# A nanobody against an IS3 family transposase

The target is an IS3 family transposase from Gammaproteobacteria, possibly a single domain of it.

Target sequence: MGKIAENTLNREFTAQKPNQKWVTDVTEFKVGSEKVYLSPMIDLYNQEVISYEVRKSVALPLVTNMLRTATAKLKPNEKPIVHSDQGWQYQNTQYQKHLKEKGLQQSMSRKGNCLDNAVAENFFGILKSEMYHNETFIDANELIENIKEYIHYYNNERIKLKLKGLSPIQYRNQALAAA

Starting nanobody: QVQLQESGGGLVQAGGSLRLSCAASERTVSDYSMGWFRQGPGKEREFAAAITRYTGTTYYADSVKGRFTISRDNDKNTVYLQMNSLKPDDTAVYYCAASTGIILPRYYEPEAYDYWGQGTQVTVSS

Computed backbone of the complex, before any changes:
Amino acid sequence: MGKIAENTLNREFTAQKPNQKWVTDVTEFKVGSEKVYLSPMIDLYNQEVISYEVRKSVALPLVTNMLRTATAKLKPNEKPIVHSDQGWQYQNTQYQKHLKEKGLQQSMSRKGNCLDNAVAENFFGILKSEMYHNETFIDANELIENIKEYIHYYNNERIKLKLKGLSPIQYRNQALAAA
Amino acid sequence: QVQLQESGGGLVQAGGSLRLSCAASERTVSDYSMGWFRQGPGKEREFAAAITRYTGTTYYADSVKGRFTISRDNDKNTVYLQMNSLKPDDTAVYYCAASTGIILPRYYEPEAYDYWGQGTQVTVSS
């Protein structure tokens, strides 16, 4: 087990550019007697889900695969702060070693402070209310496919008032065109 | 608003094949999840096949699984339904449908789809 990282976001949950501040968390879904876990990486600039892993198991690959996919997309000059809660998965030495190898700073919420990861919790709330609650699924595999389809819809087409009526990807593309 | 036009229907003997096309205009097919439904004589409209917008995952009614294949060609702005090993029970008017929203998990319900073509008749003789 690695160390608990300091909270370097310090209640600054906004970003002025893509790939400055990332947040991650895990949520659980139930389908019959099975469970499905979703581990997204969310960019605070536009609330885009830039990477995710969805599996039937909460084992370490749930977060390490997600992290590797997210960091593989970074340009050499992009060094986001990666924020999470104090979960065992984020204290794991493999997770922390990958961050260190990429030169990325880790940040963690203080124990018992639910406000520090509100962006991830808001995303989970939106996803569950729009895709999951009041729906039935045949099995875990069907739910997994629904989650994947929803996340792509969310990034590409779900407009947000906070993004001036644009989807996360539209908002990022507007910023890139202006640069 | 997308406008959908089916083509490729006709008369075919049992065991034969047909390929239905659904051409889109005004919008691109890549902007939608797409489905094929059919309505046989004296029957309600029923699901045949669907393809999701983003992941391209395909779904089929049990009655056509293994025989029908839905596909999408973004360059031609067209969705296809390849129908092989046709049976007389496949006789129906086939409708193409499109949805701007999420069709999962209810991809088999007509209410999941916002736009519909006029249909093309497929008749399978014994």

The site combines an acidic, partly aromatic helical face with a neighbouring loop. Initially, the nanobody's CDR2 gathers around target Glu149, while CDR3 reaches target Tyr150, Tyr153, Glu135 and Phe137. Numbering is sequential along each chain, with no antibody scheme applied.

All structures and binding effects here are model predictions, and none has been measured. Each variant adds nanobody mutations to the current lead, the best design so far.

## The helical face around target Glu149

Are Tyr54Asp, Thr55Val, Tyr59Glu and Ile102Asp together likely to enhance affinity, reduce it or be neutral?

Result: Affinity-reducing, by prediction. No reliable complex emerges. In the lead, Tyr54 rests against target Glu149, His152, Tyr153 and Asn156, and Ile102 against Glu149, Tyr150 and Tyr153. Losing this packing while bringing negative charge to an acidic surface is a plausible cause.

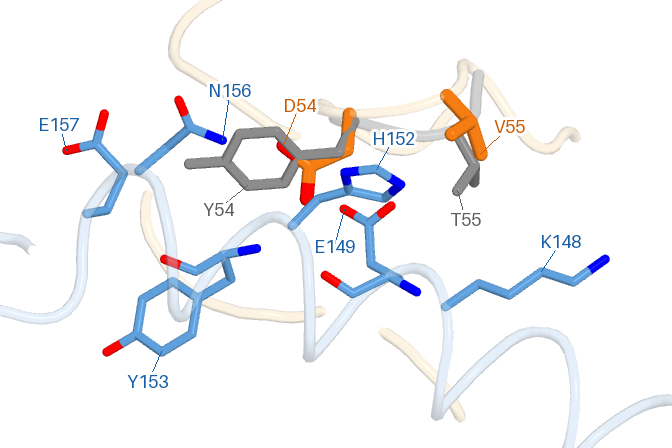
Tyr54Asp and Thr55Val overlaid on the lead's pose near target Glu149 and His152, with old side chains gray, new ones orange and target residues blue. These views use one predicted model apiece and draw its polar contacts as dashes; only those that persist from model to model count as bonds in the text.

How do Tyr54Phe, Tyr59His and Leu104Tyr change binding?

Result: They erode predicted binding. The model cannot place this variant confidently. Phenylalanine keeps the ring at 54, and Tyr59 only grazes target Glu145, so one suspect is the bulkier tyrosine where Leu104 meets target Asn146 and Glu149.

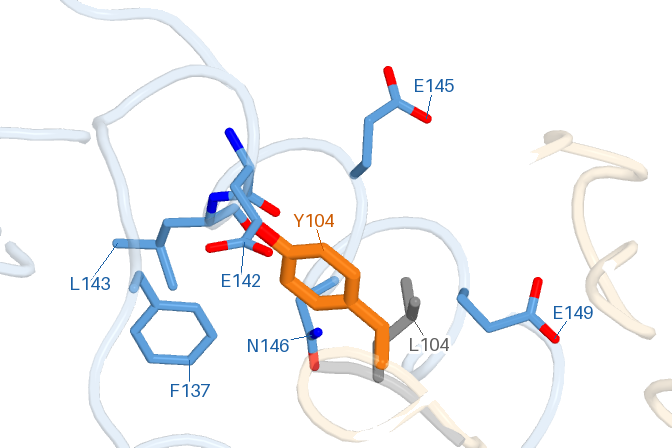
Leu104Tyr overlaid on the lead's pose near target Asn146 and Glu149.

Is binding better after Thr55Leu?

Result: Not better; predicted binding is about the same. This CDR2 position gives up its side-chain hydrogen bond to target Glu149, keeps the backbone one, and extends its packing from Lys148 to His152. The trade appears even, and the lead stands.

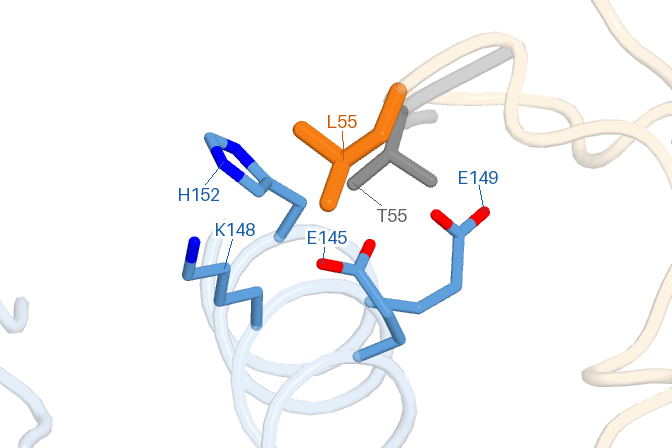
Thr55Leu beside target Lys148, Glu149 and His152.

True or false: would Tyr54Ala, Tyr59Arg, Leu104His and Pro105Lys favor binding?

Result: False; they are predicted to disfavor it. The binding pose becomes uncertain. Alanine removes Tyr54's ring from the helix, while lysine replaces the rigid proline lying against target Glu135 and Phe137. Added positive charge does not appear to compensate.

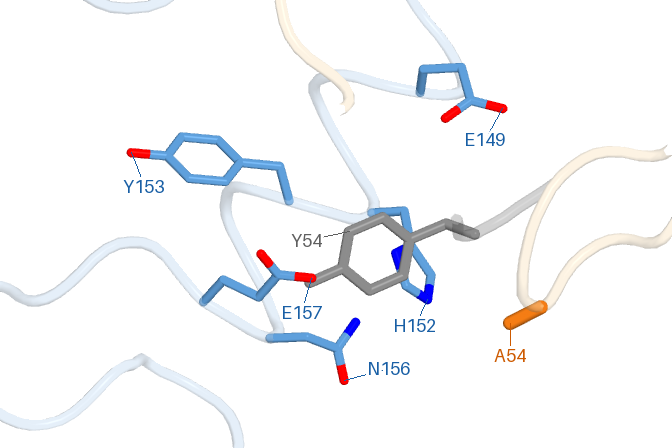
Tyr54Ala near target Glu149, His152 and Tyr153.

## The target's tyrosines and flanking glutamates

Would Ser99Ala, Ile102Val, Ile103Leu and Pro110Ala raise or lower binding?

Result: Neither; predicted binding stays about level. Positions 99, 103 and 110 have no lasting hold on the target before or after. The shorter Val102 loses target Glu149 but keeps Tyr150 and Tyr153, while nanobody Tyr54 picks up Glu157. The mutations are set aside.

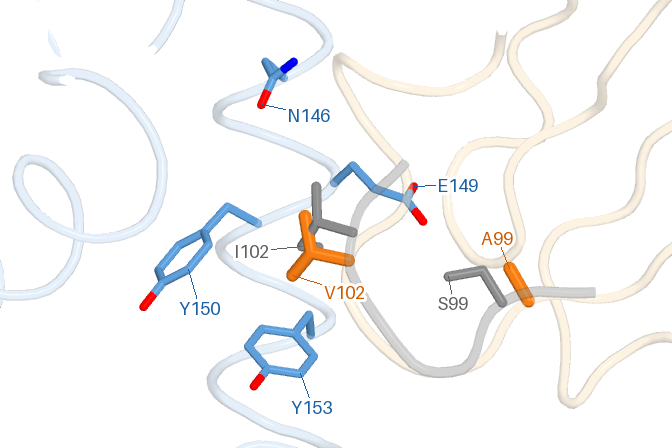
Ile102Val and Ser99Ala, with target Glu149, Tyr150 and Tyr153.

Where do Ser33Asn, Thr55Leu and Ile102Val fall: affinity-enhancing, reducing or neutral?

Result: Affinity-reducing in the model. No dependable pose is found. Ser33, in CDR1, only brushes target Glu149, and the other mutations have each appeared in neutral variants. The contacts do not explain this drop.

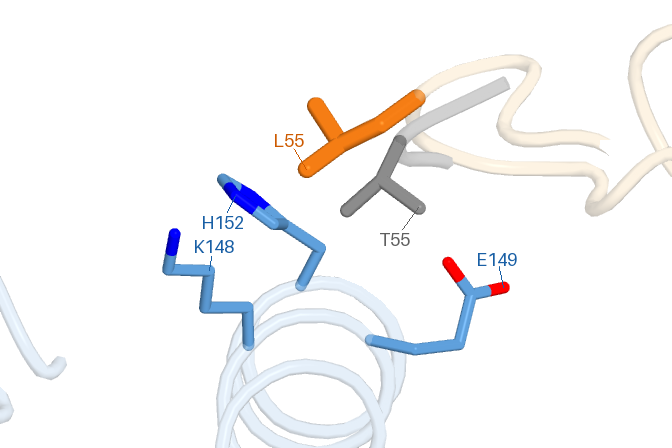
Thr55Leu overlaid on the lead's pose near target Lys148, Glu149 and His152.

What does Ile102Val do alone?

Result: It leaves predicted binding much as it is. Valine retains target Tyr153 while losing Glu149 and Tyr150, suggesting that isoleucine's extra reach adds little. The starting design remains the lead.

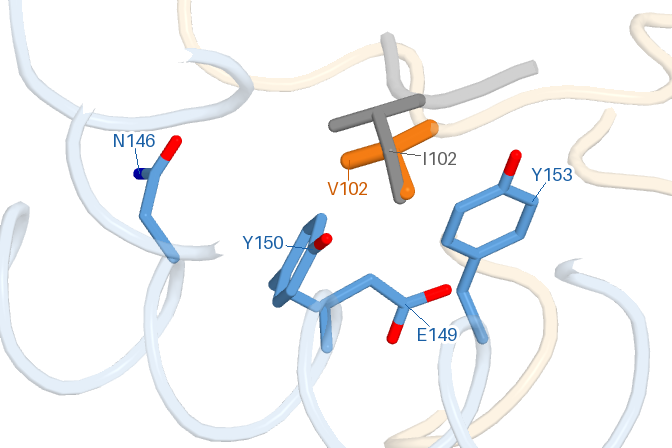
Ile102Val near target Glu149, Tyr150 and Tyr153.

Is binding better with Arg53Ala, Thr55Val and Arg106Lys?

Result: No, it is predicted to be worse. The complex is no longer confidently modelled. Alanine cannot reproduce Arg53's salt bridge to target Glu157, valine lacks Thr55's hydroxyl for Glu149, and lysine shortens Arg106's reach toward Glu135. Their separate costs are unknown.

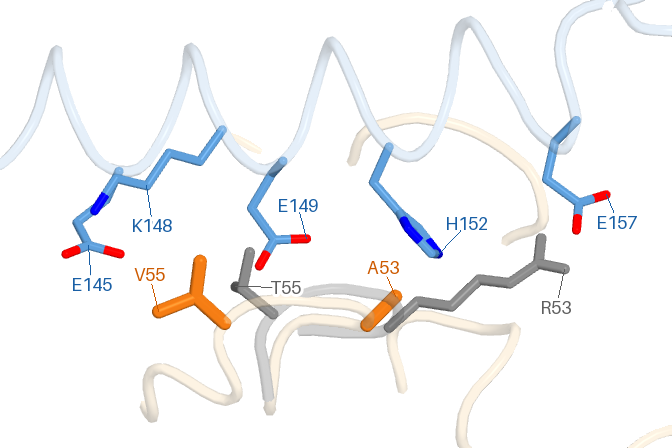
Thr55Val and Arg53Ala near target Lys148, Glu149 and Glu157.

True or false: would Ser33Asn, Thr55Leu and Glu111Ser favor binding?

Result: True, as predicted by the model. Leu55 again lies against target Lys148 and His152, Asn33 only skims Glu149, and position 111 stays off the interface. Removing a negative charge may suit this acidic site. That is only an inference, since the other mutations fared differently alongside Ile102Val. All three enter the new lead.

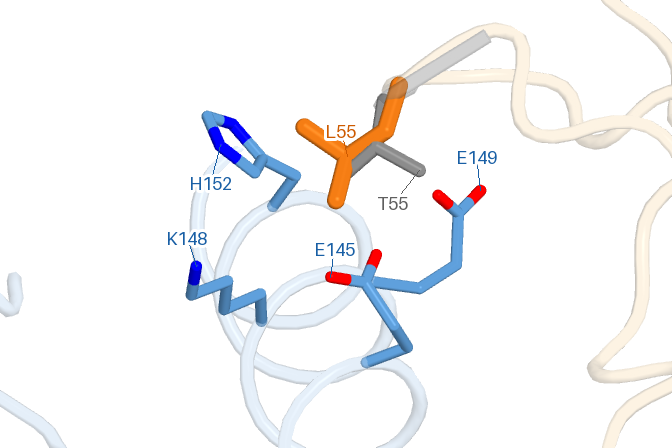
Thr55Leu with target Glu145, Lys148, Glu149 and His152.

## Where the target's helix meets its loop

Should Ile102Asn, Leu104Val and Pro105Leu raise or lower binding?

Result: Lower it sharply, the model predicts. No convincing pose remains. Asparagine puts a polar group against target Tyr150 and Tyr153, valine shortens the side chain facing Asn146, and losing proline may loosen CDR3 beside Phe137.

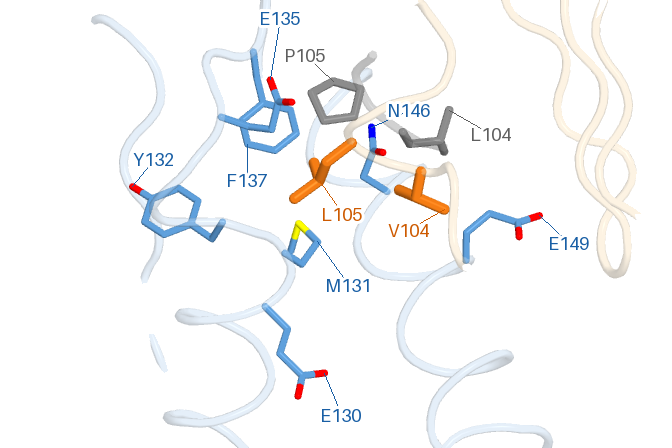
Pro105Leu and Leu104Val near target Glu135, Phe137 and Asn146.

Are Thr52Arg, Tyr54Gln and Leu104Tyr enhancing, reducing or neutral for affinity?

Result: Strongly affinity-reducing, by prediction. The nanobody's placement is unresolved. Small Thr52 hydrogen-bonds to target Glu149 at close range, so arginine may be too large despite its complementary charge. The variant also loses the ring at 54 and enlarges position 104.

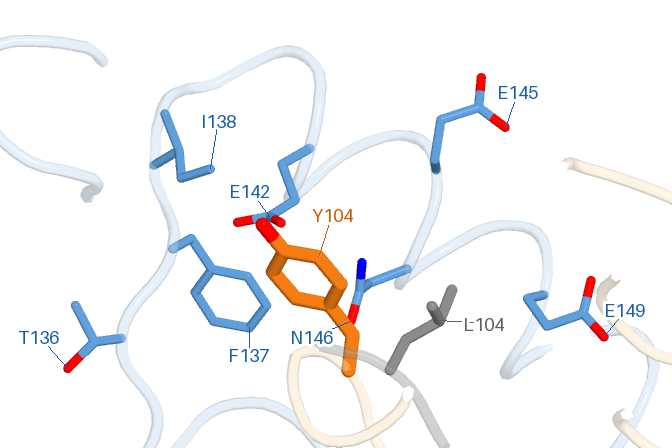
Leu104Tyr overlaid on the lead's pose near target Glu142, Asn146 and Glu149.

How do Arg53Asn, Leu104His and Arg106His affect binding?

Result: They severely erode predicted binding. Again there is no trustworthy pose. The lead's salt bridges to target Glu157 and Glu135 come from these arginines, and their shorter, largely uncharged replacements are unlikely to maintain them. Histidine also makes position 104 more polar.

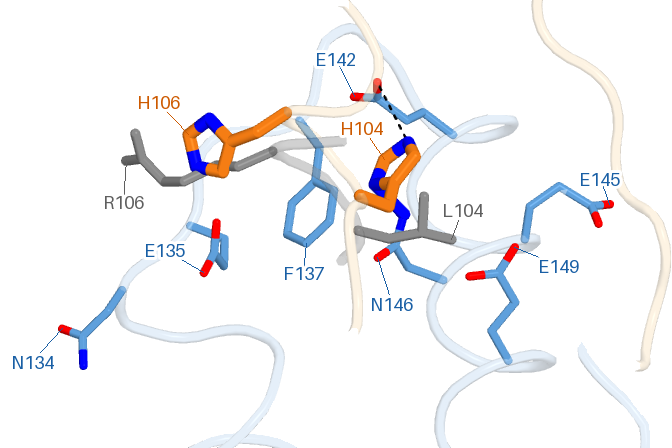
Leu104His and Arg106His near target Glu135, Phe137 and Asn146.

## CDR3 and the target's Met131–Tyr150 patch

Is binding better after Gly101Ala?

Result: Yes, far better in the prediction. Neither residue holds a steady target contact, but nearby Ile103 now packs against target Met131 and Asn146. In CDR2, Tyr54 exchanges target Asn156 for Glu157, and Arg53 loses its salt bridge to Glu157. Alanine restricts the backbone more than glycine, so it may settle CDR3 into a shape that presents Ile103. This variant becomes the lead.

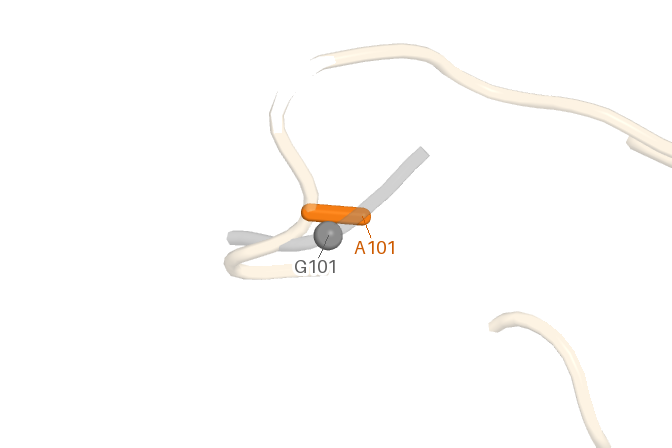
Gly101Ala with the earlier nanobody laid onto the new pose, and no target residue close enough to draw.

True or false: would Ser99Asn, Thr100Asp, Ile102Val and Tyr108His favor binding?

Result: True; predicted binding improves. Val102 touches target Tyr150 and Tyr153, whereas Ile102 in the current lead reaches only Tyr153. His108 preserves the contact with target Ile138, and positions 99 and 100 remain off the interface. A better-seated loop is plausible, though no single mutation can be credited. All four carry forward.

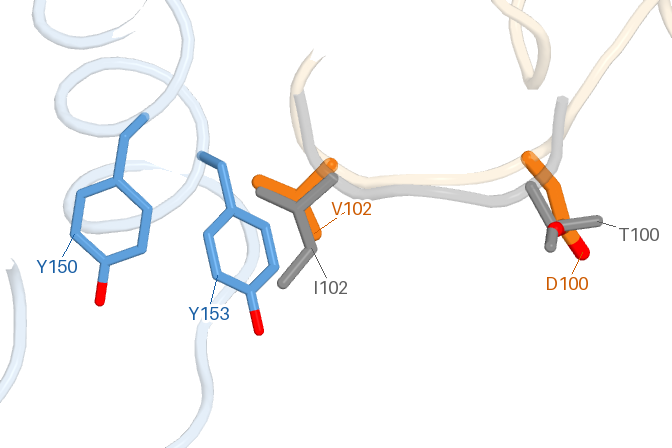
Ile102Val and Thr100Asp, with target Tyr150 and Tyr153.

Would Ile103Met raise or lower binding?

Result: Lower it, according to the model. Ile103 now nestles among target Met131, Phe137, Asn146 and Tyr150. Methionine keeps Met131 and Asn146 but loses both aromatic partners, and CDR2 gives up some of its grip on Glu149. A flexible, unbranched chain seems to fill this patch less well.

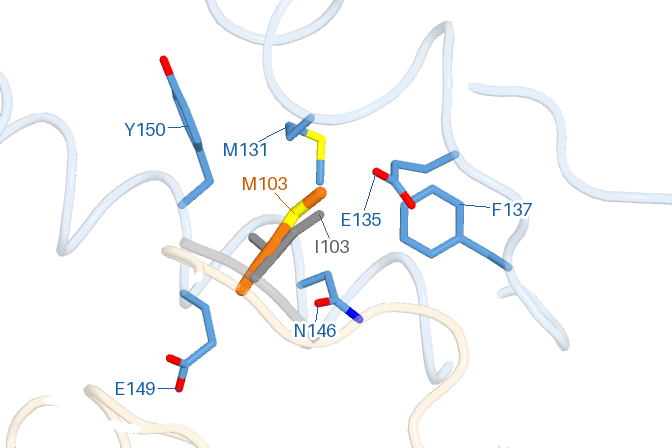
Ile103Met among target Met131, Phe137, Asn146 and Tyr150.

Do Tyr54Asn, Tyr59Met, Val102Lys and Leu104Tyr enhance affinity, reduce it or leave it unchanged?

Result: They greatly reduce predicted affinity. Asn54 hydrogen-bonds to target Glu149 but loses Tyr153 and Glu157. Lys102 forms a salt bridge with Glu157 while leaving Tyr150. Tyr104 lacks Leu104's backbone hydrogen bond to Asn146, Met59 has no stable contact, and Ile103 slips off Phe137. The new polar contacts apparently cannot repay these losses.

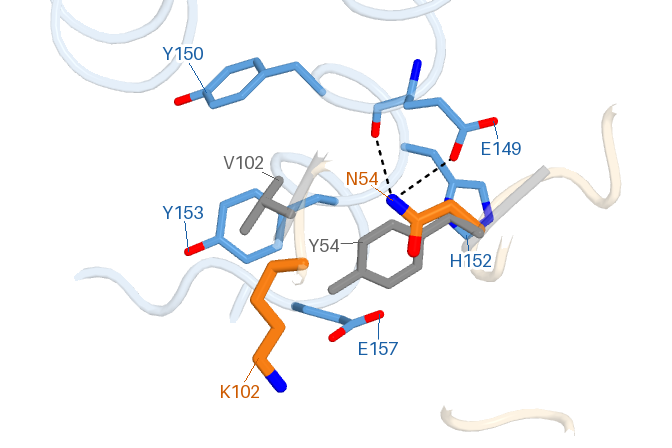
Tyr54Asn and Val102Lys near target Glu149, Tyr153 and Glu157.

What does Ile103Leu do to binding?

Result: It erodes predicted binding badly. Leucine keeps target Met131 and Tyr150 but trades Phe137 and Asn146 for Glu149. Its neighbours suffer too: Val102 leaves Tyr150, and Leu104 loses its bond to Asn146. The same mutation appeared in a neutral variant when position 103 was off the interface, so isoleucine's branching seems to matter once it is packed.

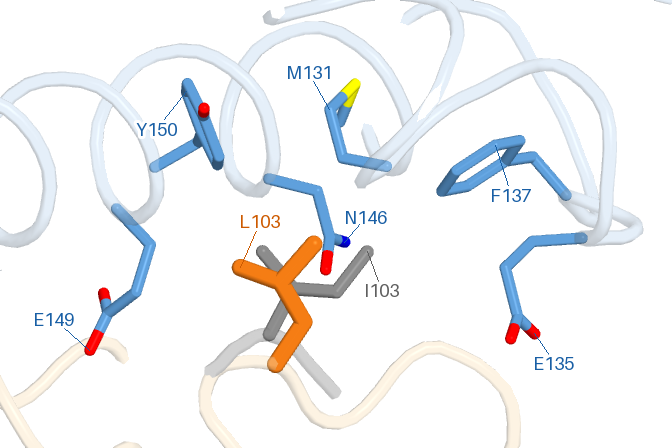
Ile103Leu among target Met131, Phe137, Glu149 and Tyr150.

## The whole interface

The best design carries Ser33Asn, Thr55Leu, Ser99Asn, Thr100Asp, Gly101Ala, Ile102Val, Tyr108His and Glu111Ser. It has a confidently modelled interface and is predicted to bind far better than the start.

Final nanobody: QVQLQESGGGLVQAGGSLRLSCAASERTVSDYNMGWFRQGPGKEREFAAAITRYLGTTYYADSVKGRFTISRDNDKNTVYLQMNSLKPDDTAVYYCAANDAVILPRYHEPSAYDYWGQGTQVTVSS

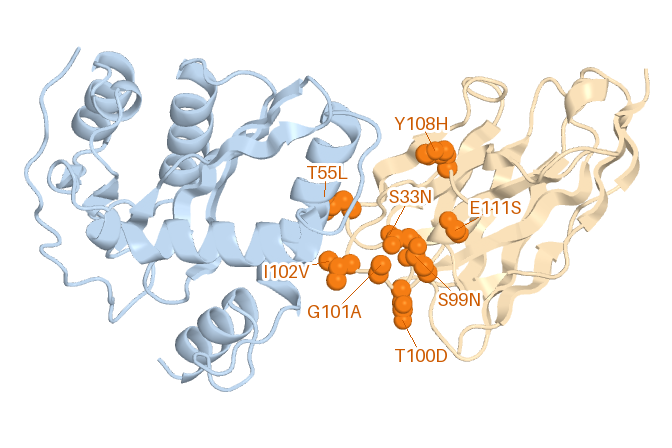
The final complex, with the target pale blue, the nanobody pale orange and side chains that differ from the start as orange spheres.

On the helix, the predictions favor a CDR2 that surrounds target Glu149 with hydrogen bonds from Thr52 and the backbone of positions 53 to 55. Tyr54 supplies a ring against target His152 and Tyr153, Arg53 again pairs with Glu157, and position 55 accepts threonine or leucine.

In CDR3, they favor alanine at 101, a compact hydrophobic residue at 102 for the target's tyrosines, and specifically isoleucine at 103 for Met131, Phe137, Asn146 and Tyr150. Leu104's backbone bonds to target Asn146, and Pro105 through His108 cover the loop from Glu135 to Ile138.

The predictions disfavor methionine or leucine at the packed position 103. Variants that replace Tyr54, Leu104, Pro105, Arg53 or Arg106, or put a polar residue at 102, also rank lower, though always with other mutations present. Acidic as this site is, the models suggest that added charge is no substitute for close packing.